# Substitutions in a minibinder against a bacterial Roadblock/LAMTOR2 domain-containing protein

The target was a bacterial Roadblock/LAMTOR2 domain-containing protein.

Target sequence: MKKESHKMCDITNMKEDKVELDTILEGLKDELPEFVAAAIAGSDGLTISTLTKDSSVDMSMVGAEFASIVSMVSKAGREINAGKLHSSIFSTDNYHILTSQVGETPFFQIICLRSDGNIGKARYLMGKTEARIKEAIL

Starting binder sequence: NIEELKEILMNIAYYRLIFIKKKMFRYNSDDPDELRELKRLRRFIEEVENTDDEDVLQRILAELQQ

A model of the two together, with the target as the first chain:
């Protein structure tokens, strides 16, 4: 009989991909009481998913800025044979800003926590969600 | 350098894949040519992940630049 399952799967995967990325970020928010914002951004600076609690925070702009920072750190690391950049933590008076590479994709996660936030838990969750993000992008 | 070539290939393949998926979602489209291209891109991503053969990687680059 006729099964348009392949065609249906592709369309469902697209809609599910958008919802799945947003769902992943919502899960990070629910697990981290000090959560401020998160994004999944590309190395070109474009975000493919964002979530923020404070609408004054522009994660599209943060994604672009941190794509540049990650690129610069990666370049510097090549000069000393450090290998690929996997993750970073930037701590300021008000925030912890964490990045984590998504496998071999050109994308990375960003989480912004208030400065009293649990960095260790955030790092654990980002590691745990890496495979889900890659699968949602494919 | 093999790692640099892989990075270039992954960038091209993943961004093209995302572009097609967003277009299909935005227009609620299931264009057979674009579906075929998605399948091709996923295969390339898998190949790049699983080989260090420069000749294979250069062939994939040539196909992606067409």

All structures and binding effects described here were computed, not measured.

## Trial 1: F19R

F19R left predicted binding about the same, and the starting design remained the running best. Neither side chain at this position in the binder's first helix kept a steady contact with the target, which probably explains why trading an aromatic ring for a charge mattered so little.

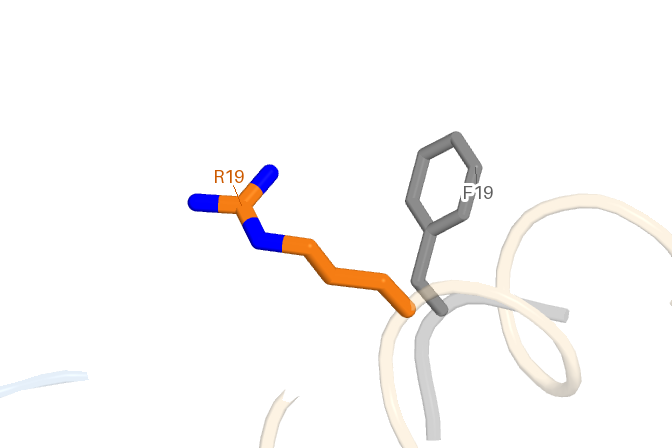
The F19R site, with the old side chain in gray and the new one in orange; target residues, blue in close-ups, are too distant to appear here. Here and below, any dashes link polar atoms that lie close in one sampled model; some don't hold up in repeat predictions, and the text doesn't count them.

## Trial 2: K39E

The charge reversal K39E, in the second helix, made no appreciable difference in silico and was not kept. Neither lysine nor glutamate engaged the target consistently. Binder D30 lost its packing against target I11, apparently at little cost.

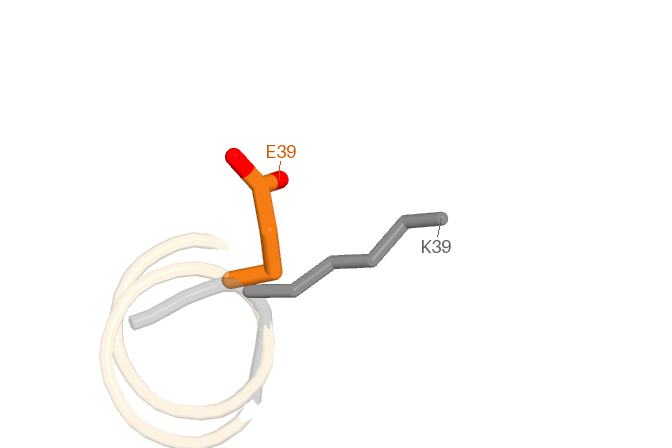
The K39E site, with no target residue near enough to be drawn.

## Trial 3: R42N

R42N gave a poorer predicted binder and was dropped. From the second helix, the arginine had hydrogen-bonded to the backbone of L138, the target's last residue. Asparagine may be too short to reach it, although the variant could not be placed reliably enough to check.

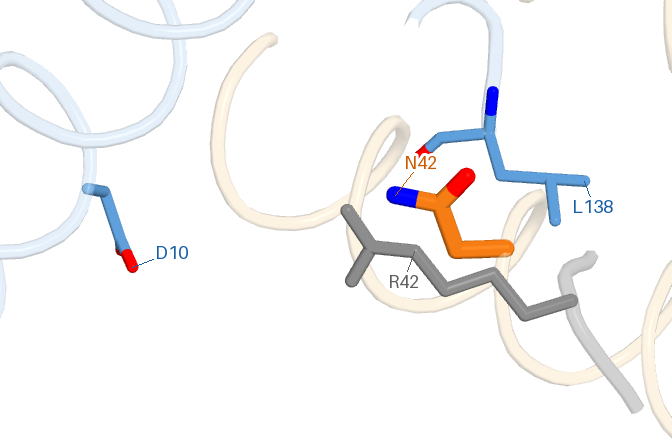
R42N beside target D10 and L138.

## Trial 4: Y15W

Computed binding went down with Y15W, so the starting design stood. The tyrosine, on the first helix, had rested against target D44, P106 and F107, hydrogen-bonding to the D44 side chain and the backbone of S43 and D44. The variant's binding mode was uncertain; plausibly the larger indole fitted poorly between these target loops.

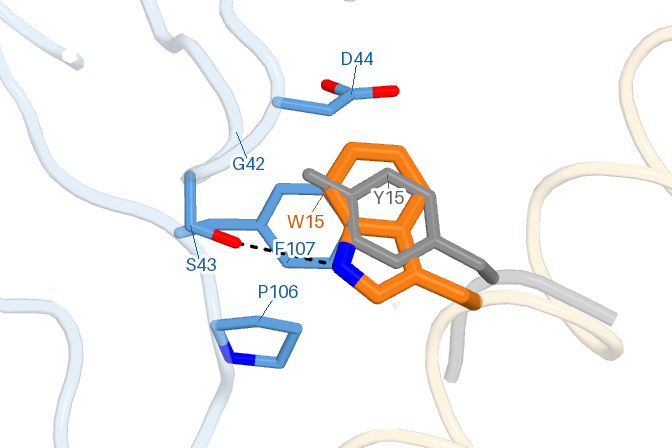
Y15W with target G42, S43, D44, P106 and F107.

## Trial 5: Y14W/F25I/N28D

Y14W/F25I/N28D outperformed the starting design in silico and became the running best. On the first helix, W14 kept the tyrosine's contacts with target T105, P106, F107, I137 and L138 and added K134, suggesting that a broader ring suited this largely nonpolar patch. Binder F25 had lain against target K15, whereas I25 met K18 and E20. In the binder's loop, residue 28 exchanged a glancing contact with target K15 for one with K18.

The whole binder also shifted. Its K21 switched salt-bridge partners from target D17 to E16, and its D30 paired with target K18. No single substitution can be credited with the gain.

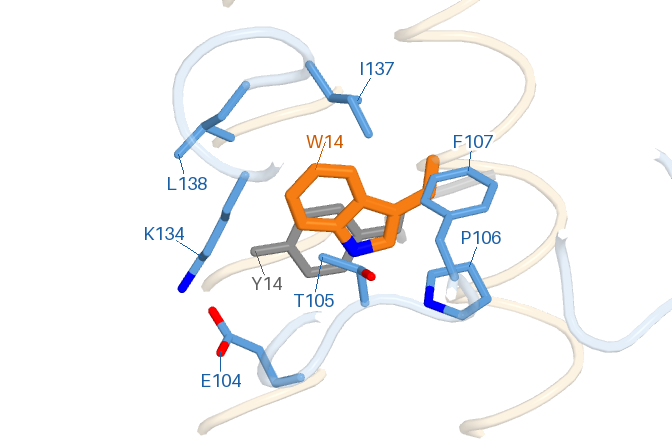
Y14W among target T105, P106, F107, K134, I137 and L138.

## Trial 6: K21R

K21R was expected to reduce affinity sharply and was rejected. In the running best, this first-helix lysine formed a salt bridge with target E16 and a hydrogen bond to the backbone of target A136. Arginine preserved the charge yet gave no dependable model of the complex, so the site may require lysine's compact ammonium group.

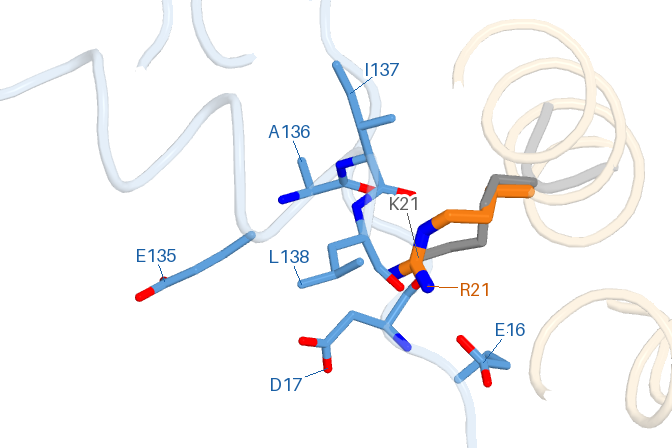
K21R laid onto the earlier design's pose, near target E16, D17, A136, I137 and L138.

## Trial 7: D30N

With D30N, computed binding went up, and the substitution was carried forward. The loop aspartate had paired with target K18; the neutral asparagine instead lay against target I11 and hydrogen-bonded to its backbone. The binder moved again, and its K21 left target E16 to regain D17 and M14. The benefit may have come from this reseating as much as from the new hydrogen bond.

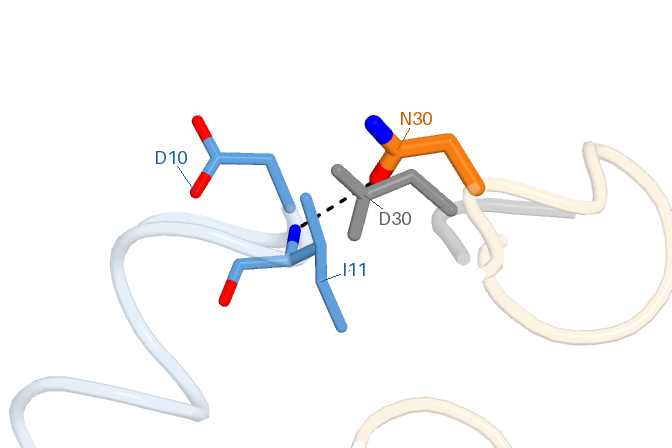
D30N near target D10 and I11, with the old binder laid onto the new pose.

## Trial 8: Y15L

Y15L produced a better predicted binder, which became the running best. Leucine gave up the tyrosine's hydrogen bonds to target S43 and D44 but still nestled against D44, P106 and F107. Meanwhile, binder N11 gained a hydrogen bond to target S43, and binder I18 recovered contact with target I137. Taken with the tryptophan result, this suggested that a smaller hydrophobic side chain let the neighboring residues settle more favorably.

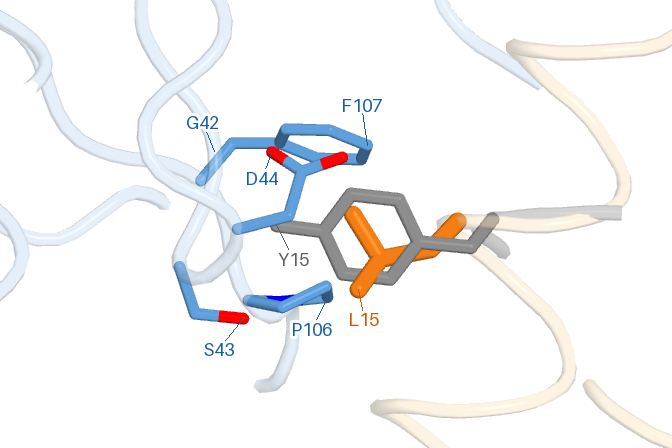
Y15L facing target G42, S43, D44, P106 and F107.

## Trial 9: R42F

R42F underperformed badly in silico and was discarded. Despite the nearby positive charge of target K7, the arginine had leaned on both K7 and L138 while hydrogen-bonding to the L138 backbone. No trustworthy arrangement emerged for phenylalanine. Since asparagine had also hurt, the position probably needed both length and a hydrogen-bond donor.

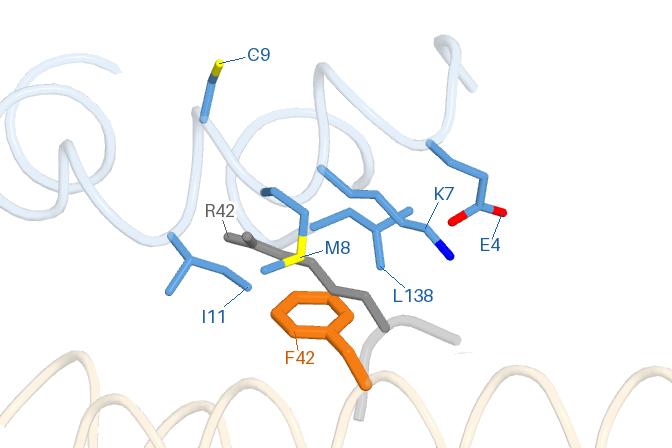
R42F with target E4, K7, M8, C9, I11 and L138.

## Trial 10: M24W

M24W, late in the first helix, was expected to hurt binding greatly and was not adopted. Tryptophan touched target M14 just as methionine had, and binder R42 gained a hydrogen bond to the backbone of target K7. However, binder I25 lost target K15, and binder N30 lost its hold on target I11. The bulky ring seems to have kept its own contact at its neighbors' expense.

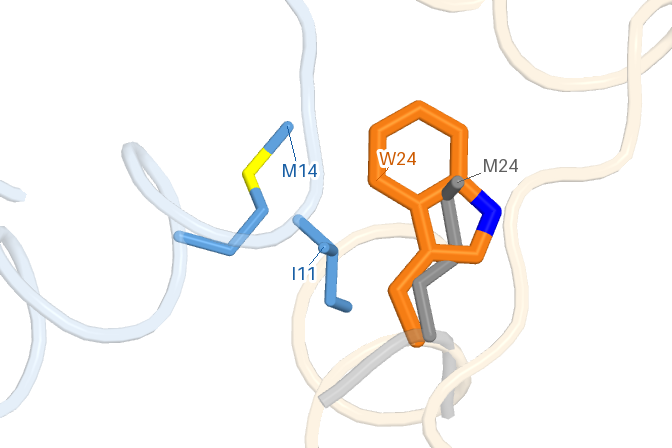
M24W next to target I11 and M14.

## Trial 11: K21F

Computed binding fell steeply with K21F, so the lysine stayed. It had contacted target M14, formed a salt bridge with D17 and hydrogen-bonded to the backbone of A136, I137 and L138. The variant's placement was unresolved, but a phenyl ring can supply none of those polar interactions. Alongside K21R, this pointed to a need for both lysine's charge and its shape.

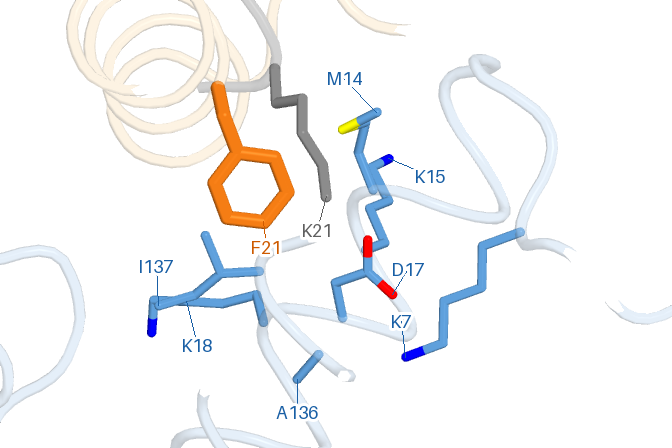
K21F amid target K7, M14, D17, A136 and I137.

## Trial 12: I25S

I25S made a much poorer predicted binder and was set aside. In the running best, the isoleucine sat against target I11, M14 and K15, whereas serine only grazed M14 and K15. Binder L38 also lost contact with target M14. A small polar residue probably left this hydrophobic cluster underfilled.

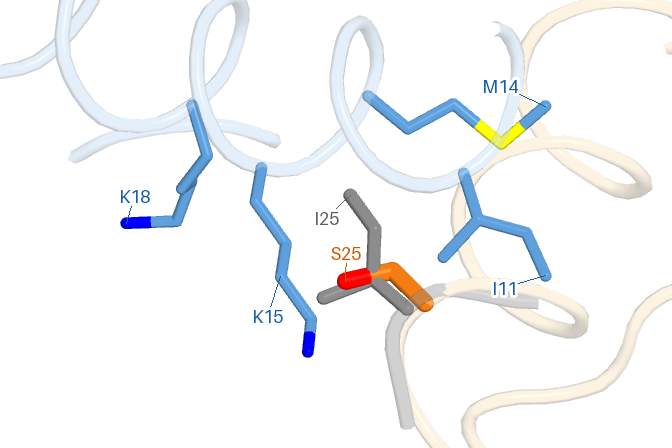
I25S opposite target I11, M14, K15 and K18.

## Trial 13: L15K

A large drop in computed binding followed L15K, and leucine was retained. Its contacts had been with target D44, P106 and F107, while the lysine variant found no convincing position. Although target D44 offered an opposite charge, burying an ammonium group beside proline and phenylalanine was probably too costly.

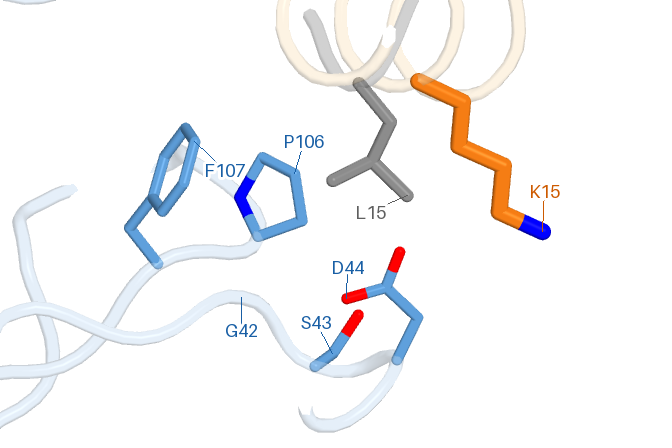
L15K beside target G42, S43, D44, P106 and F107.

## Trial 14: I18F/S29F/E49W

I18F/S29F/E49W underperformed the running best by a wide margin in silico and went no further. Binder I18 had fitted against target I48, F107 and I137, binder S29 had brushed target I11, and binder E49, on the second helix, had formed a salt bridge with target K134. The new complex was too uncertain to interpret. Crowding at position 18 and loss of the salt bridge were both plausible causes, but could not be separated.

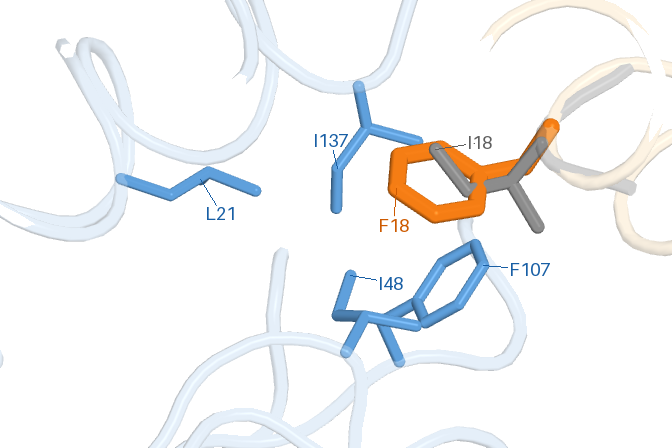
I18F with target L21, I48, F107 and I137.

## Trial 15: I18V/D28N/K39Q

Predicted affinity was essentially unchanged by I18V/D28N/K39Q, and the running best stayed as it was. Valine retained target F107 but not I48 or I137. Binder residue 28 traded its salt bridge with target K15 for a hydrogen bond, and Q39 touched target C9 as the lysine had. These modest changes seemed tolerated together, though opposing effects could have canceled.

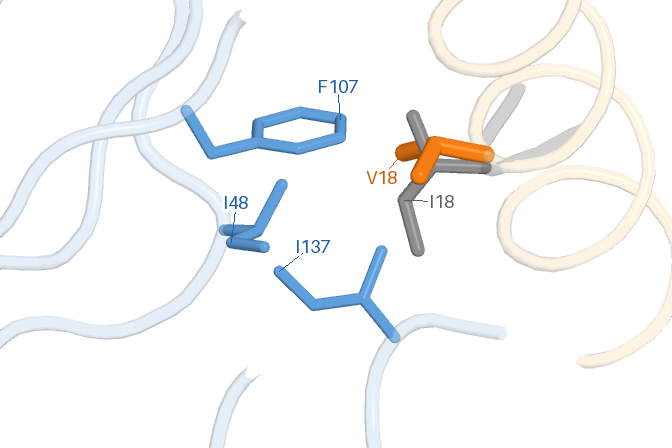
I18V near target I48, F107 and I137.

## Trial 16: I25R/N30Q/E49S

I25R/N30Q/E49S was expected to reduce affinity substantially and was rejected. Binder residue 25 left target I11, M14 and K15 for K18. Binder Q30 still touched target I11, but its hydrogen bond moved to the backbone of target K7. Binder S49 lost the salt bridge to target K134 and merely skimmed E104. The result at position 25 echoed I25S, although any of the substitutions could have contributed.

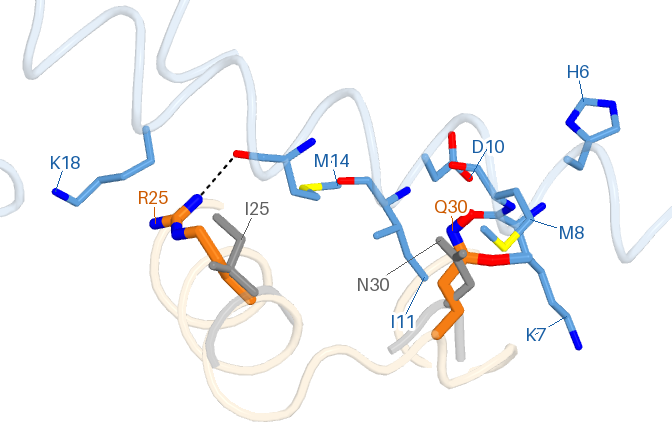
I25R and N30Q with target K7, I11, M14 and K18.

## Trial 17: M24E

M24E yielded a far poorer predicted binder and was not kept. Methionine had lain against target M14, and with glutamate the complex could not be modeled with confidence. A carboxylate likely suited this nonpolar neighbor poorly. Given M24W as well, the position appeared to favor a slim, flexible hydrophobic side chain.

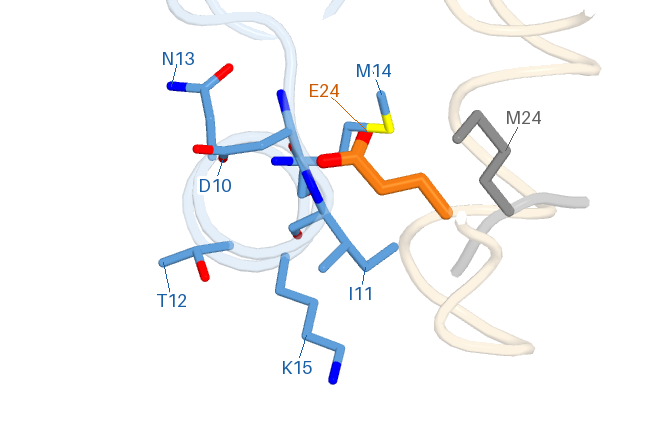
M24E laid onto the earlier design's pose, near target I11, M14 and K15.

## Trial 18: L17N

Computed binding dropped markedly with L17N, which was also discarded. The first-helix leucine had covered target I137 and L138, which asparagine scarcely reached. Neighboring binder I18 lost target I48 and I137 too, so the polar substitution seems to have loosened the surrounding hydrophobic packing.

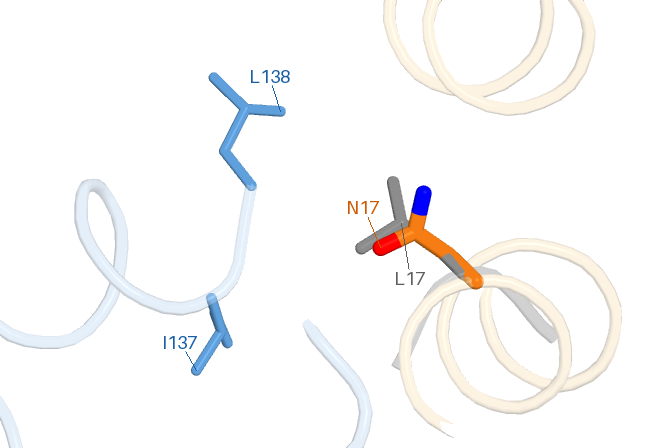
L17N beside target I137 and L138.

## The final design and what the target wants

The overall best design came from trial 8 and carried Y14W/Y15L/F25I/N28D/D30N. It was a far better predicted binder than the starting design, with a confidently modeled interface.

Final binder sequence: NIEELKEILMNIAWLRLIFIKKKMIRYDSNDPDELRELKRLRRFIEEVENTDDEDVLQRILAELQQ

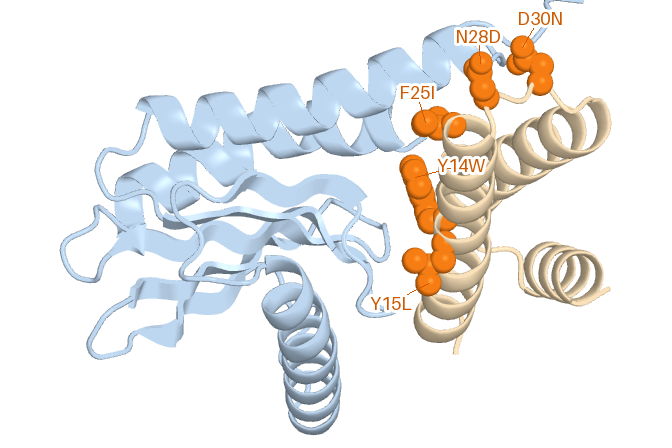
The whole final complex, with the target in pale blue, the binder in pale orange and side chains that differ from the start as orange spheres.

The predictions favored a hydrophobic face on the binder's first helix, laid across target P106, F107, I137 and L138. That meant leucine at binder positions 15 and 17, a branched aliphatic residue at 18 and a large aromatic at 14, although 14 and 18 were changed only in combinations. A second patch, around target I11 and M14, favored methionine at binder position 24, isoleucine at 25 and asparagine over aspartate at 30.

The key polar anchors were binder K21, reaching target D17 and the C-terminal backbone, and binder R42, reaching the backbone of target L138. Salt bridges from binder D28 to target K15 and from binder E49 to target K134 were present, but their value was never isolated. Binder positions 19 and 39 appeared permissive.

The predictions argued against replacing either anchor, even lysine with arginine. They also disfavored tryptophan at binder positions 15 and 24, and charged or small polar side chains in either hydrophobic patch.